The binder covers a surface of the tRNA-splicing endonuclease subunit Sen15 domain-containing protein where a leucine-bearing helix runs into a loop, beside strands and another loop that mix polar and nonpolar side chains. The structures and outcomes described here are all computed predictions, not measurements.

Target sequence: MSLLDVVQTNLEHFHFWTHVNILDDFVIQGYPKESLTKNTAQDTLEFVYPAHISQNLSLSDIEGIFNRIDRLLGVRPKRIVIGVVTDDGSVVYYFAHEGLIKPSKV

Starting binder, a nanobody numbered sequentially along its chain: QVQLQESGGGLVQAGGSLRLSCAASGSTDGIRSMGWYRQAPGKEREFVAAIKRDGGTYYADSVKGRFTISRDNAKNTVYLQMNSLKPEDTAVYYCAVVRQRGGIKQYWGQGTQVTVSS

The two are predicted to dock like this:
């Protein structure tokens, strides 16, 4: 069962996301049951990148995810979700923001 | 709030051509891209092609060189010209639209069947 399949199943069956689909074999897209953060527009599409807990995601890896979403859909989300699959098959979710990855303006 | 109507599907022999159309209506302001996905029996829905508002296009590797996506912005209509069709292209083809007015929303058509006989 791929990481994509594990996270898709978790979002649909344990978190009750709707319209859950895999986008171009790299992220899961869908609508959360409830908005993930304050002031998020109601019914906004969210994107979840699956990663294994042992995987090291670089800043350029994260930027590449945003770029690929933009290239495919013509939109650039303000943030994405990282779905970290643990060794026991549970999934832990984190936000990743493009602006938080950029170097500090020192 | 966006309604999508696909047309142009049907039965065609291998090597043949079909042209799919999808017209968007309703709340069409803020459409950022229009595209096509397909789903064969027993398979997951897969991306086929997309065209962005600025005219940029993207194709899945399996259809590059055979399929061409185009858009009539005045009519909010996207077209998929499918040439050199193969039995592997047999699927239900779904139109998809991404709209952004604050949040990002994706809308799907009901699908149109494409069957390619050998």

Trial 1 tests S33Y+I104V. In CDR1, binder Ser33 touches target Leu73 and hydrogen-bonds to its backbone. In CDR3, Ile104 makes backbone hydrogen bonds to target Thr44 and Leu45 and nestles against Leu45, Val75 and Pro77. The prediction flags the pair as probably far looser than the starting design. No reliable pose emerges, so contacts cannot explain the loss.

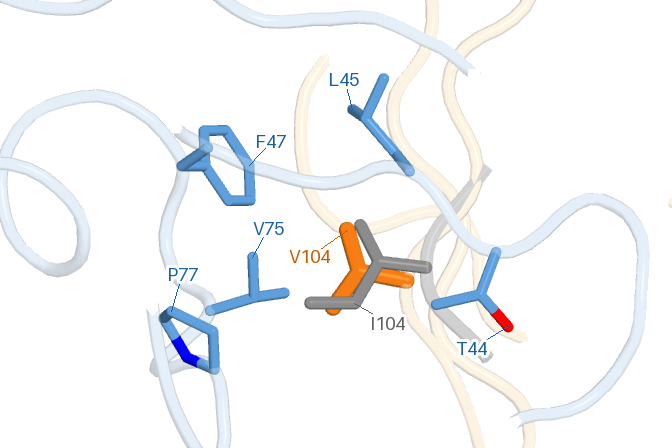
I104V is shown near target Leu45, Val75 and Pro77, with the old side chain gray, the new one orange and target residues blue. The close-ups each come from a single predicted structure, whose polar contacts are dashed; the text follows the consensus of the predictions, so the two can differ.

Trial 2 tests R32F+Y58F. Binder Arg32 (CDR1) hydrogen-bonds to the target's Gly74 backbone and touches Val75, while Tyr58 (CDR2) hydrogen-bonds to target Asp24 and touches Leu72. Predicted binding versus the running best is much weaker. The variant cannot be placed reliably, and neither mutation can be singled out.

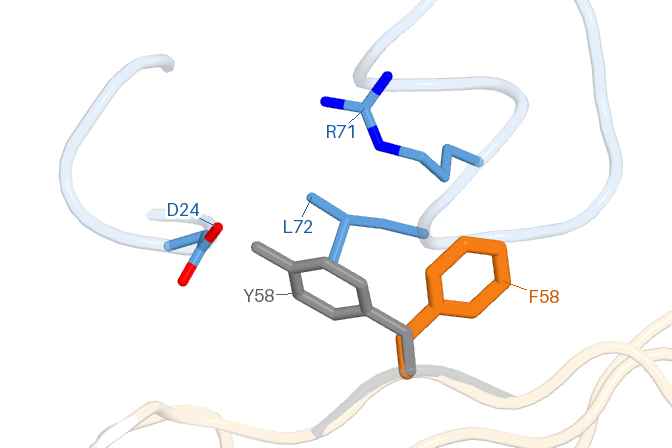
Y58F is laid onto the earlier pose, near target Asp24, Arg71 and Leu72.

Trial 3, S33Y+Y58L, replaces the binder's hydrogen-bonding partners for target Leu73 and Asp24. Taken together, the mutations appear to strongly disfavor modelled binding. The pose is again uncertain, although both S33Y variants fare badly, suggesting little room at position 33.

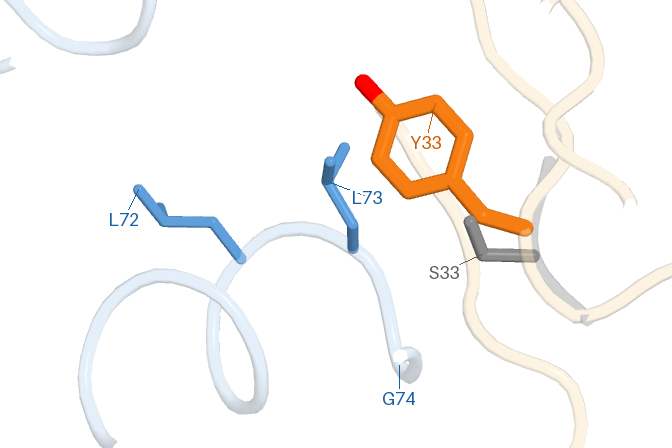
S33Y is shown with target Leu72, Leu73 and Gly74.

Trial 4, R32I+S33K, changes both CDR1 residues that bond to the target backbone at Leu73 and Gly74. In this model, the pair leaves the binder far worse at binding. No dependable pose results, but the original side chains may be needed to engage that backbone.

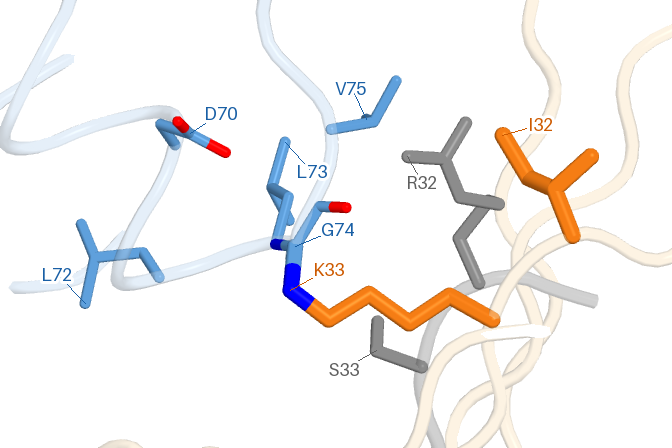
R32I+S33K is shown along target Leu72 to Val75.

Trial 5 tests V98Y in CDR3, where valine rests on target Leu73 and Val75. The prediction flags it as probably tighter than the running best, and it is carried forward. Tyr98 contacts target Leu45 and Leu73 and hydrogen-bonds to Gln29. Binder Tyr37 replaces Gln106 as another partner of that glutamine, Lys52 bonds to the target's Arg71 backbone, and Ile104 loses its bond to target Thr44. Tyrosine probably helps by covering nonpolar surface while reaching a polar strand residue.

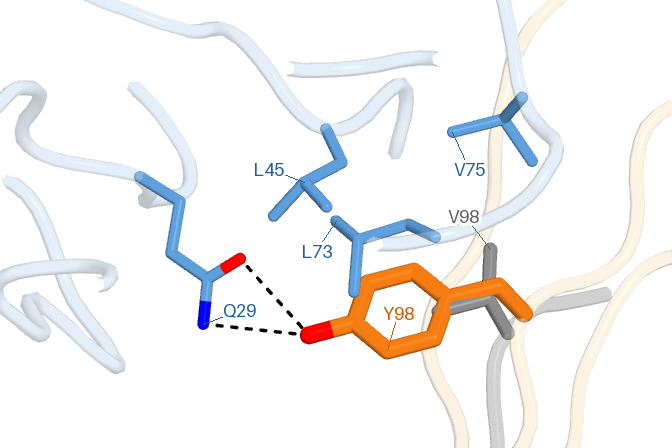
V98Y is shown with target Gln29, Leu45, Leu73 and Val75.

Trial 6, R32L, removes the arginine that lies against target Gly74 and Val75. Against the running best, predicted binding is much weaker. Leu32 still touches Val75, but the Gly74 backbone bond disappears, as do bonds from binder Tyr37 to target Gln29 and binder Gln100 to target Arg76. Arginine may help seat the wider interface.

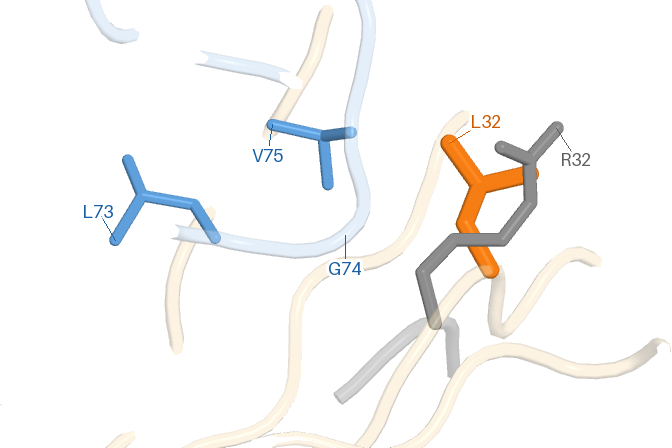
R32L is shown with target Leu73, Gly74 and Val75.

Trial 7, I104Y, enlarges the binder residue lodged among target Leu45, Val75 and Pro77. Taken on its own, it appears to strongly disfavor modelled binding. The binder adopts a different pose, with Tyr104 against target Leu23, Leu45, Phe47 and Leu73 and its backbone bonded to Gln29 instead of Leu45. The ring is probably too large for the original site.

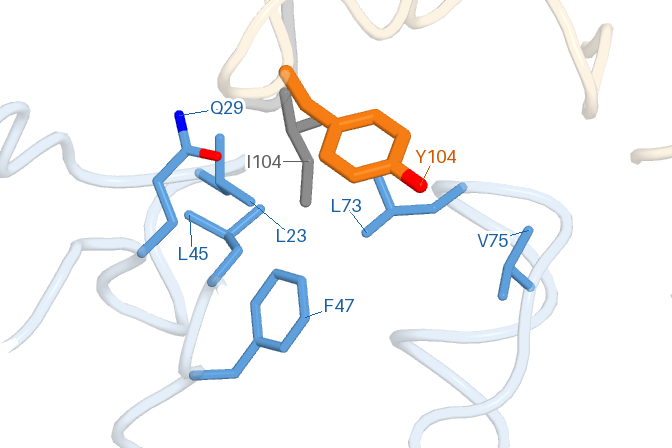
I104Y is shown near target Leu23, Leu45 and Phe47, with the old binder laid onto the new pose.

Trial 8, Y58F+I104V, removes the hydroxyl bonded to target Asp24 and shortens the side chain facing target Leu45, Val75 and Pro77. In this model, binding is about the same, and the pair is not kept. Both residues retain their packing, Val104 adds target Phe47, and binder Lys105 gains a salt bridge to target Asp43. This tolerance points to S33Y and R32F as the likelier liabilities in trials 1 and 2, although the background differs.

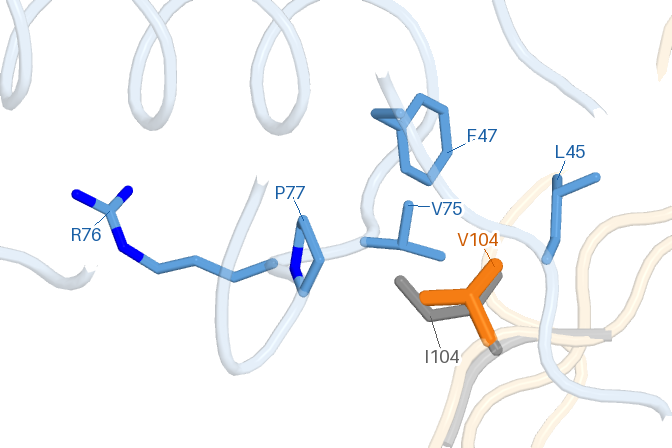
I104V is shown with target Leu45, Phe47, Val75 and Pro77.

Trial 9, Y98L, replaces the tyrosine that bonds to target Gln29 and covers Leu45 and Leu73. The prediction flags it as probably far looser than the running best. Leu98 touches only target Leu73 and Val75, as valine did, suggesting that nonpolar contact cannot substitute for a ring that reaches Gln29.

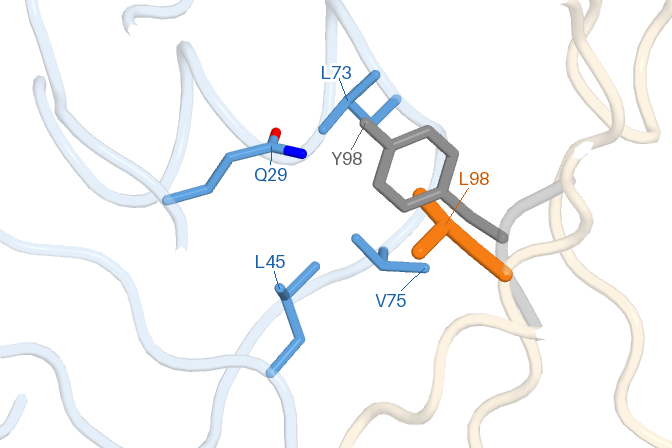
Y98L is shown with target Gln29, Leu45, Leu73 and Val75.

Trial 10 tests G103A at a CDR3 glycine that only grazes target Thr44. Predicted binding is about equivalent to that of the running best, which stands. Alanine rests against Thr44, a contact apparently too small to matter.

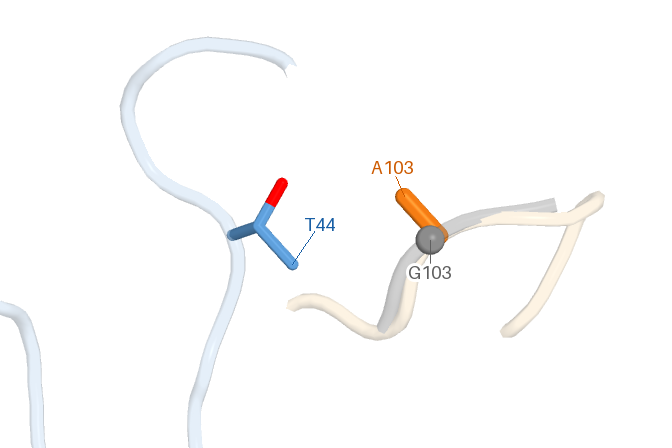
G103A is shown with target Thr44.

Trial 11, G103S, puts a polar group at the same spot beside target Thr44. On its own, it appears binding-neutral in the prediction and is not kept. Serine also meets Thr44, so merely touching this loop residue seems to add little.

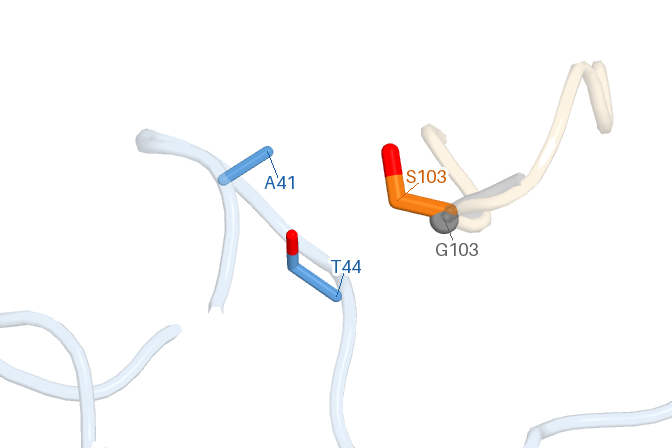
G103S is shown with target Ala41 and Thr44.

Trial 12, G103N+Q106L, changes that glycine along with CDR3's Gln106, which touches target Leu45 and bonds through its backbone to target Tyr31. In this model, the pair leaves the binder better at binding, and both are carried forward. Asn103 contacts target Thr44, Leu106 keeps the glutamine's contacts, and binder Tyr37 settles against target Asn21 and Leu23. Leucine may better suit the nonpolar Leu45, but neither mutation is tested alone.

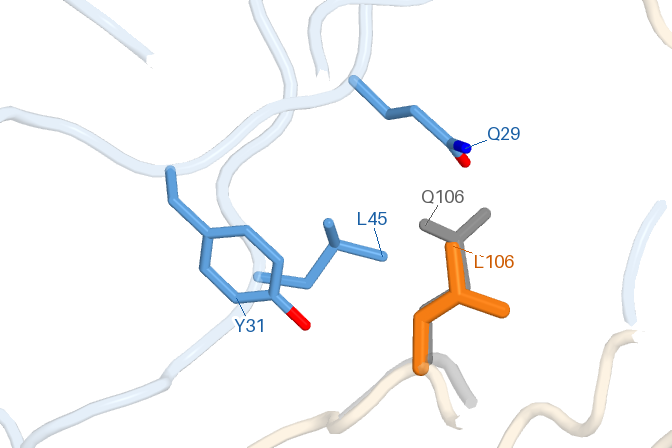
Q106L is shown with target Gln29, Tyr31 and Leu45.

Trial 13, R32L+L106H, replaces the arginine on target Gly74 and Val75 and the leucine on target Leu45. Compared with the running best, predicted binding is much weaker. Both positions keep their contacts, and His106 even adds a hydrogen bond to target Tyr31, but binder Tyr37 and Gln100 lose touch with target Asn21 and Val75, respectively. Given trial 6, R32L is the likelier cause.

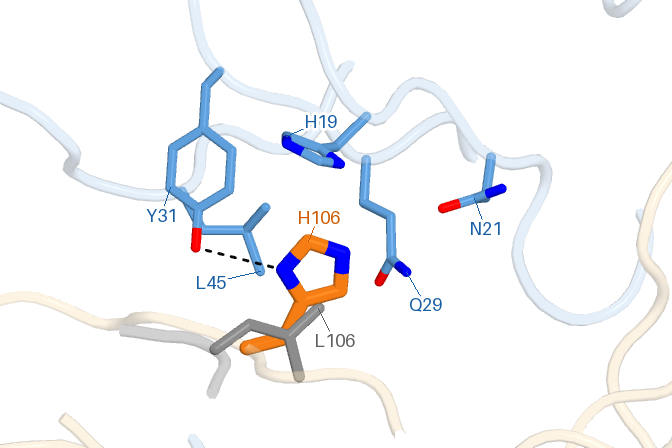
L106H is shown with target Asn21, Tyr31 and Leu45.

Trial 14 tests A50L+Y58N in CDR2, where Ala50 scarcely reaches target Leu72 and Tyr58 engages target Asp24 and Leu72. Together, the mutations appear to favor modelled binding, and both are kept. Leu50 meets target Leu73, while Asn58 gives up Asp24 for hydrogen bonds to the target backbone at Arg71 and Leu72. A closer fit around the helix end may explain the gain, though the credit cannot be divided.

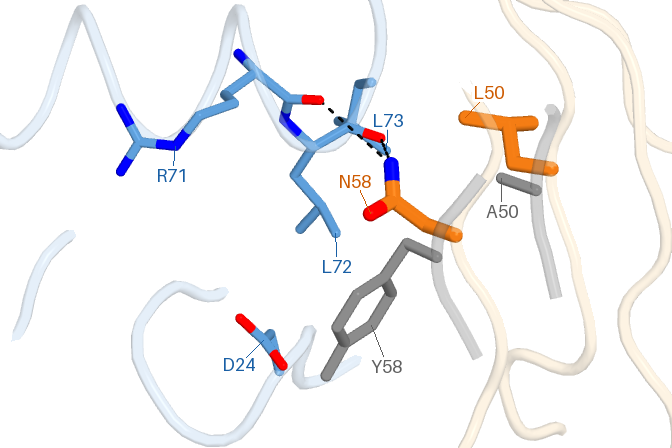
A50L+Y58N is shown with target Asp24, Arg71, Leu72 and Leu73.

Trial 15, L50Q, makes the side chain facing target Leu73 polar. In this model, the binder is about as good at binding, and Leu50 stays. Gln50 only brushes target Leu72, while binder Phe47 gains contact with target Leu23. The leucine's contact therefore seems dispensable.

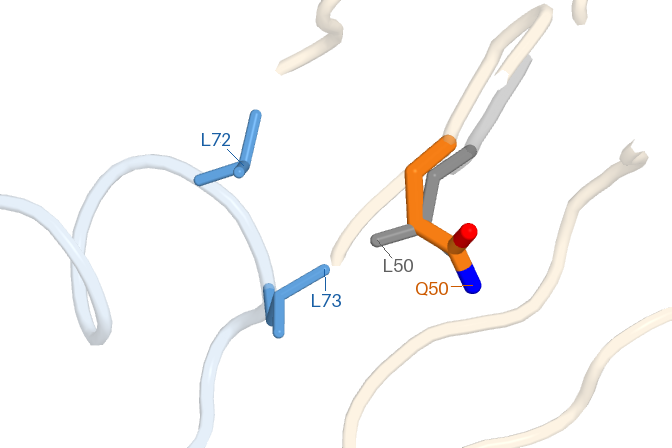
L50Q is shown with target Leu72 and Leu73.

Trial 16, L50P+Y98H, changes two binder residues on target Leu73, the tyrosine also engaging Gln29, Leu45 and Val75. The prediction flags the pair as probably indistinguishable from the running best, which is retained. Pro50 touches target Leu72, and His98 keeps target Leu73 and the Gln29 bond, supporting that bond's importance. Binder Asn58 loses both bonds to the helix backbone, so these may be inessential or offset by new packing elsewhere.

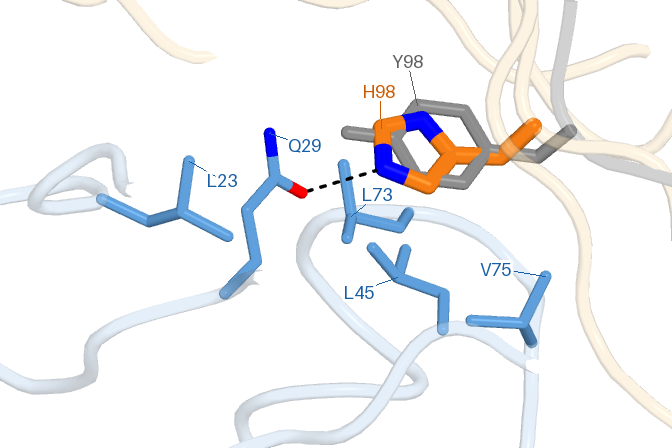
Y98H is shown with target Gln29, Leu45, Leu73 and Val75.

The overall best is the trial 14 design, A50L+Y58N+V98Y+G103N+Q106L. It is predicted to bind far better than the start, with a confidently modelled interface.

Final sequence: QVQLQESGGGLVQAGGSLRLSCAASGSTDGIRSMGWYRQAPGKEREFVALIKRDGGTNYADSVKGRFTISRDNAKNTVYLQMNSLKPEDTAVYYCAVYRQRGNIKLYWGQGTQVTVSS

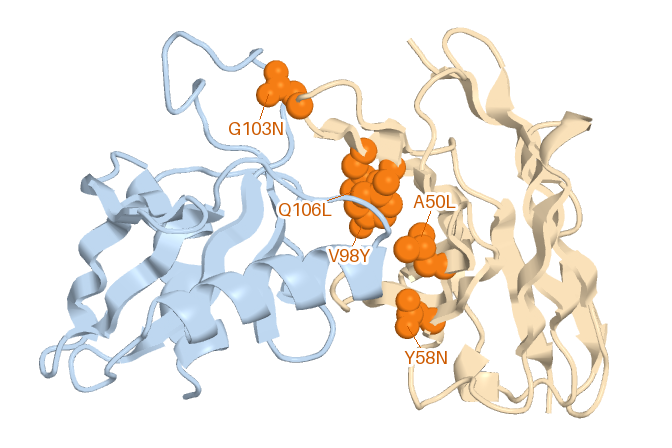
The final complex shows the target in pale blue, the binder in pale orange and the mutated side chains as orange spheres.

The predictions favor a binder that covers target Leu45, Leu73 and Val75 while hydrogen-bonding to Gln29 and nearby backbone. On the binder, that means a hydrogen-bonding ring at 98 (tyrosine, or possibly histidine), a compact branched residue such as isoleucine or valine at 104, arginine at 32 and probably serine at 33. Asn103 with Leu106, and Leu50 with Asn58, are favored as pairs, though positions 50 and 103 accept varied side chains. The predictions argue against nonpolar replacements at 32, aliphatic residues at 98, tyrosine at 104 and, on evidence from paired mutations only, large side chains at 33.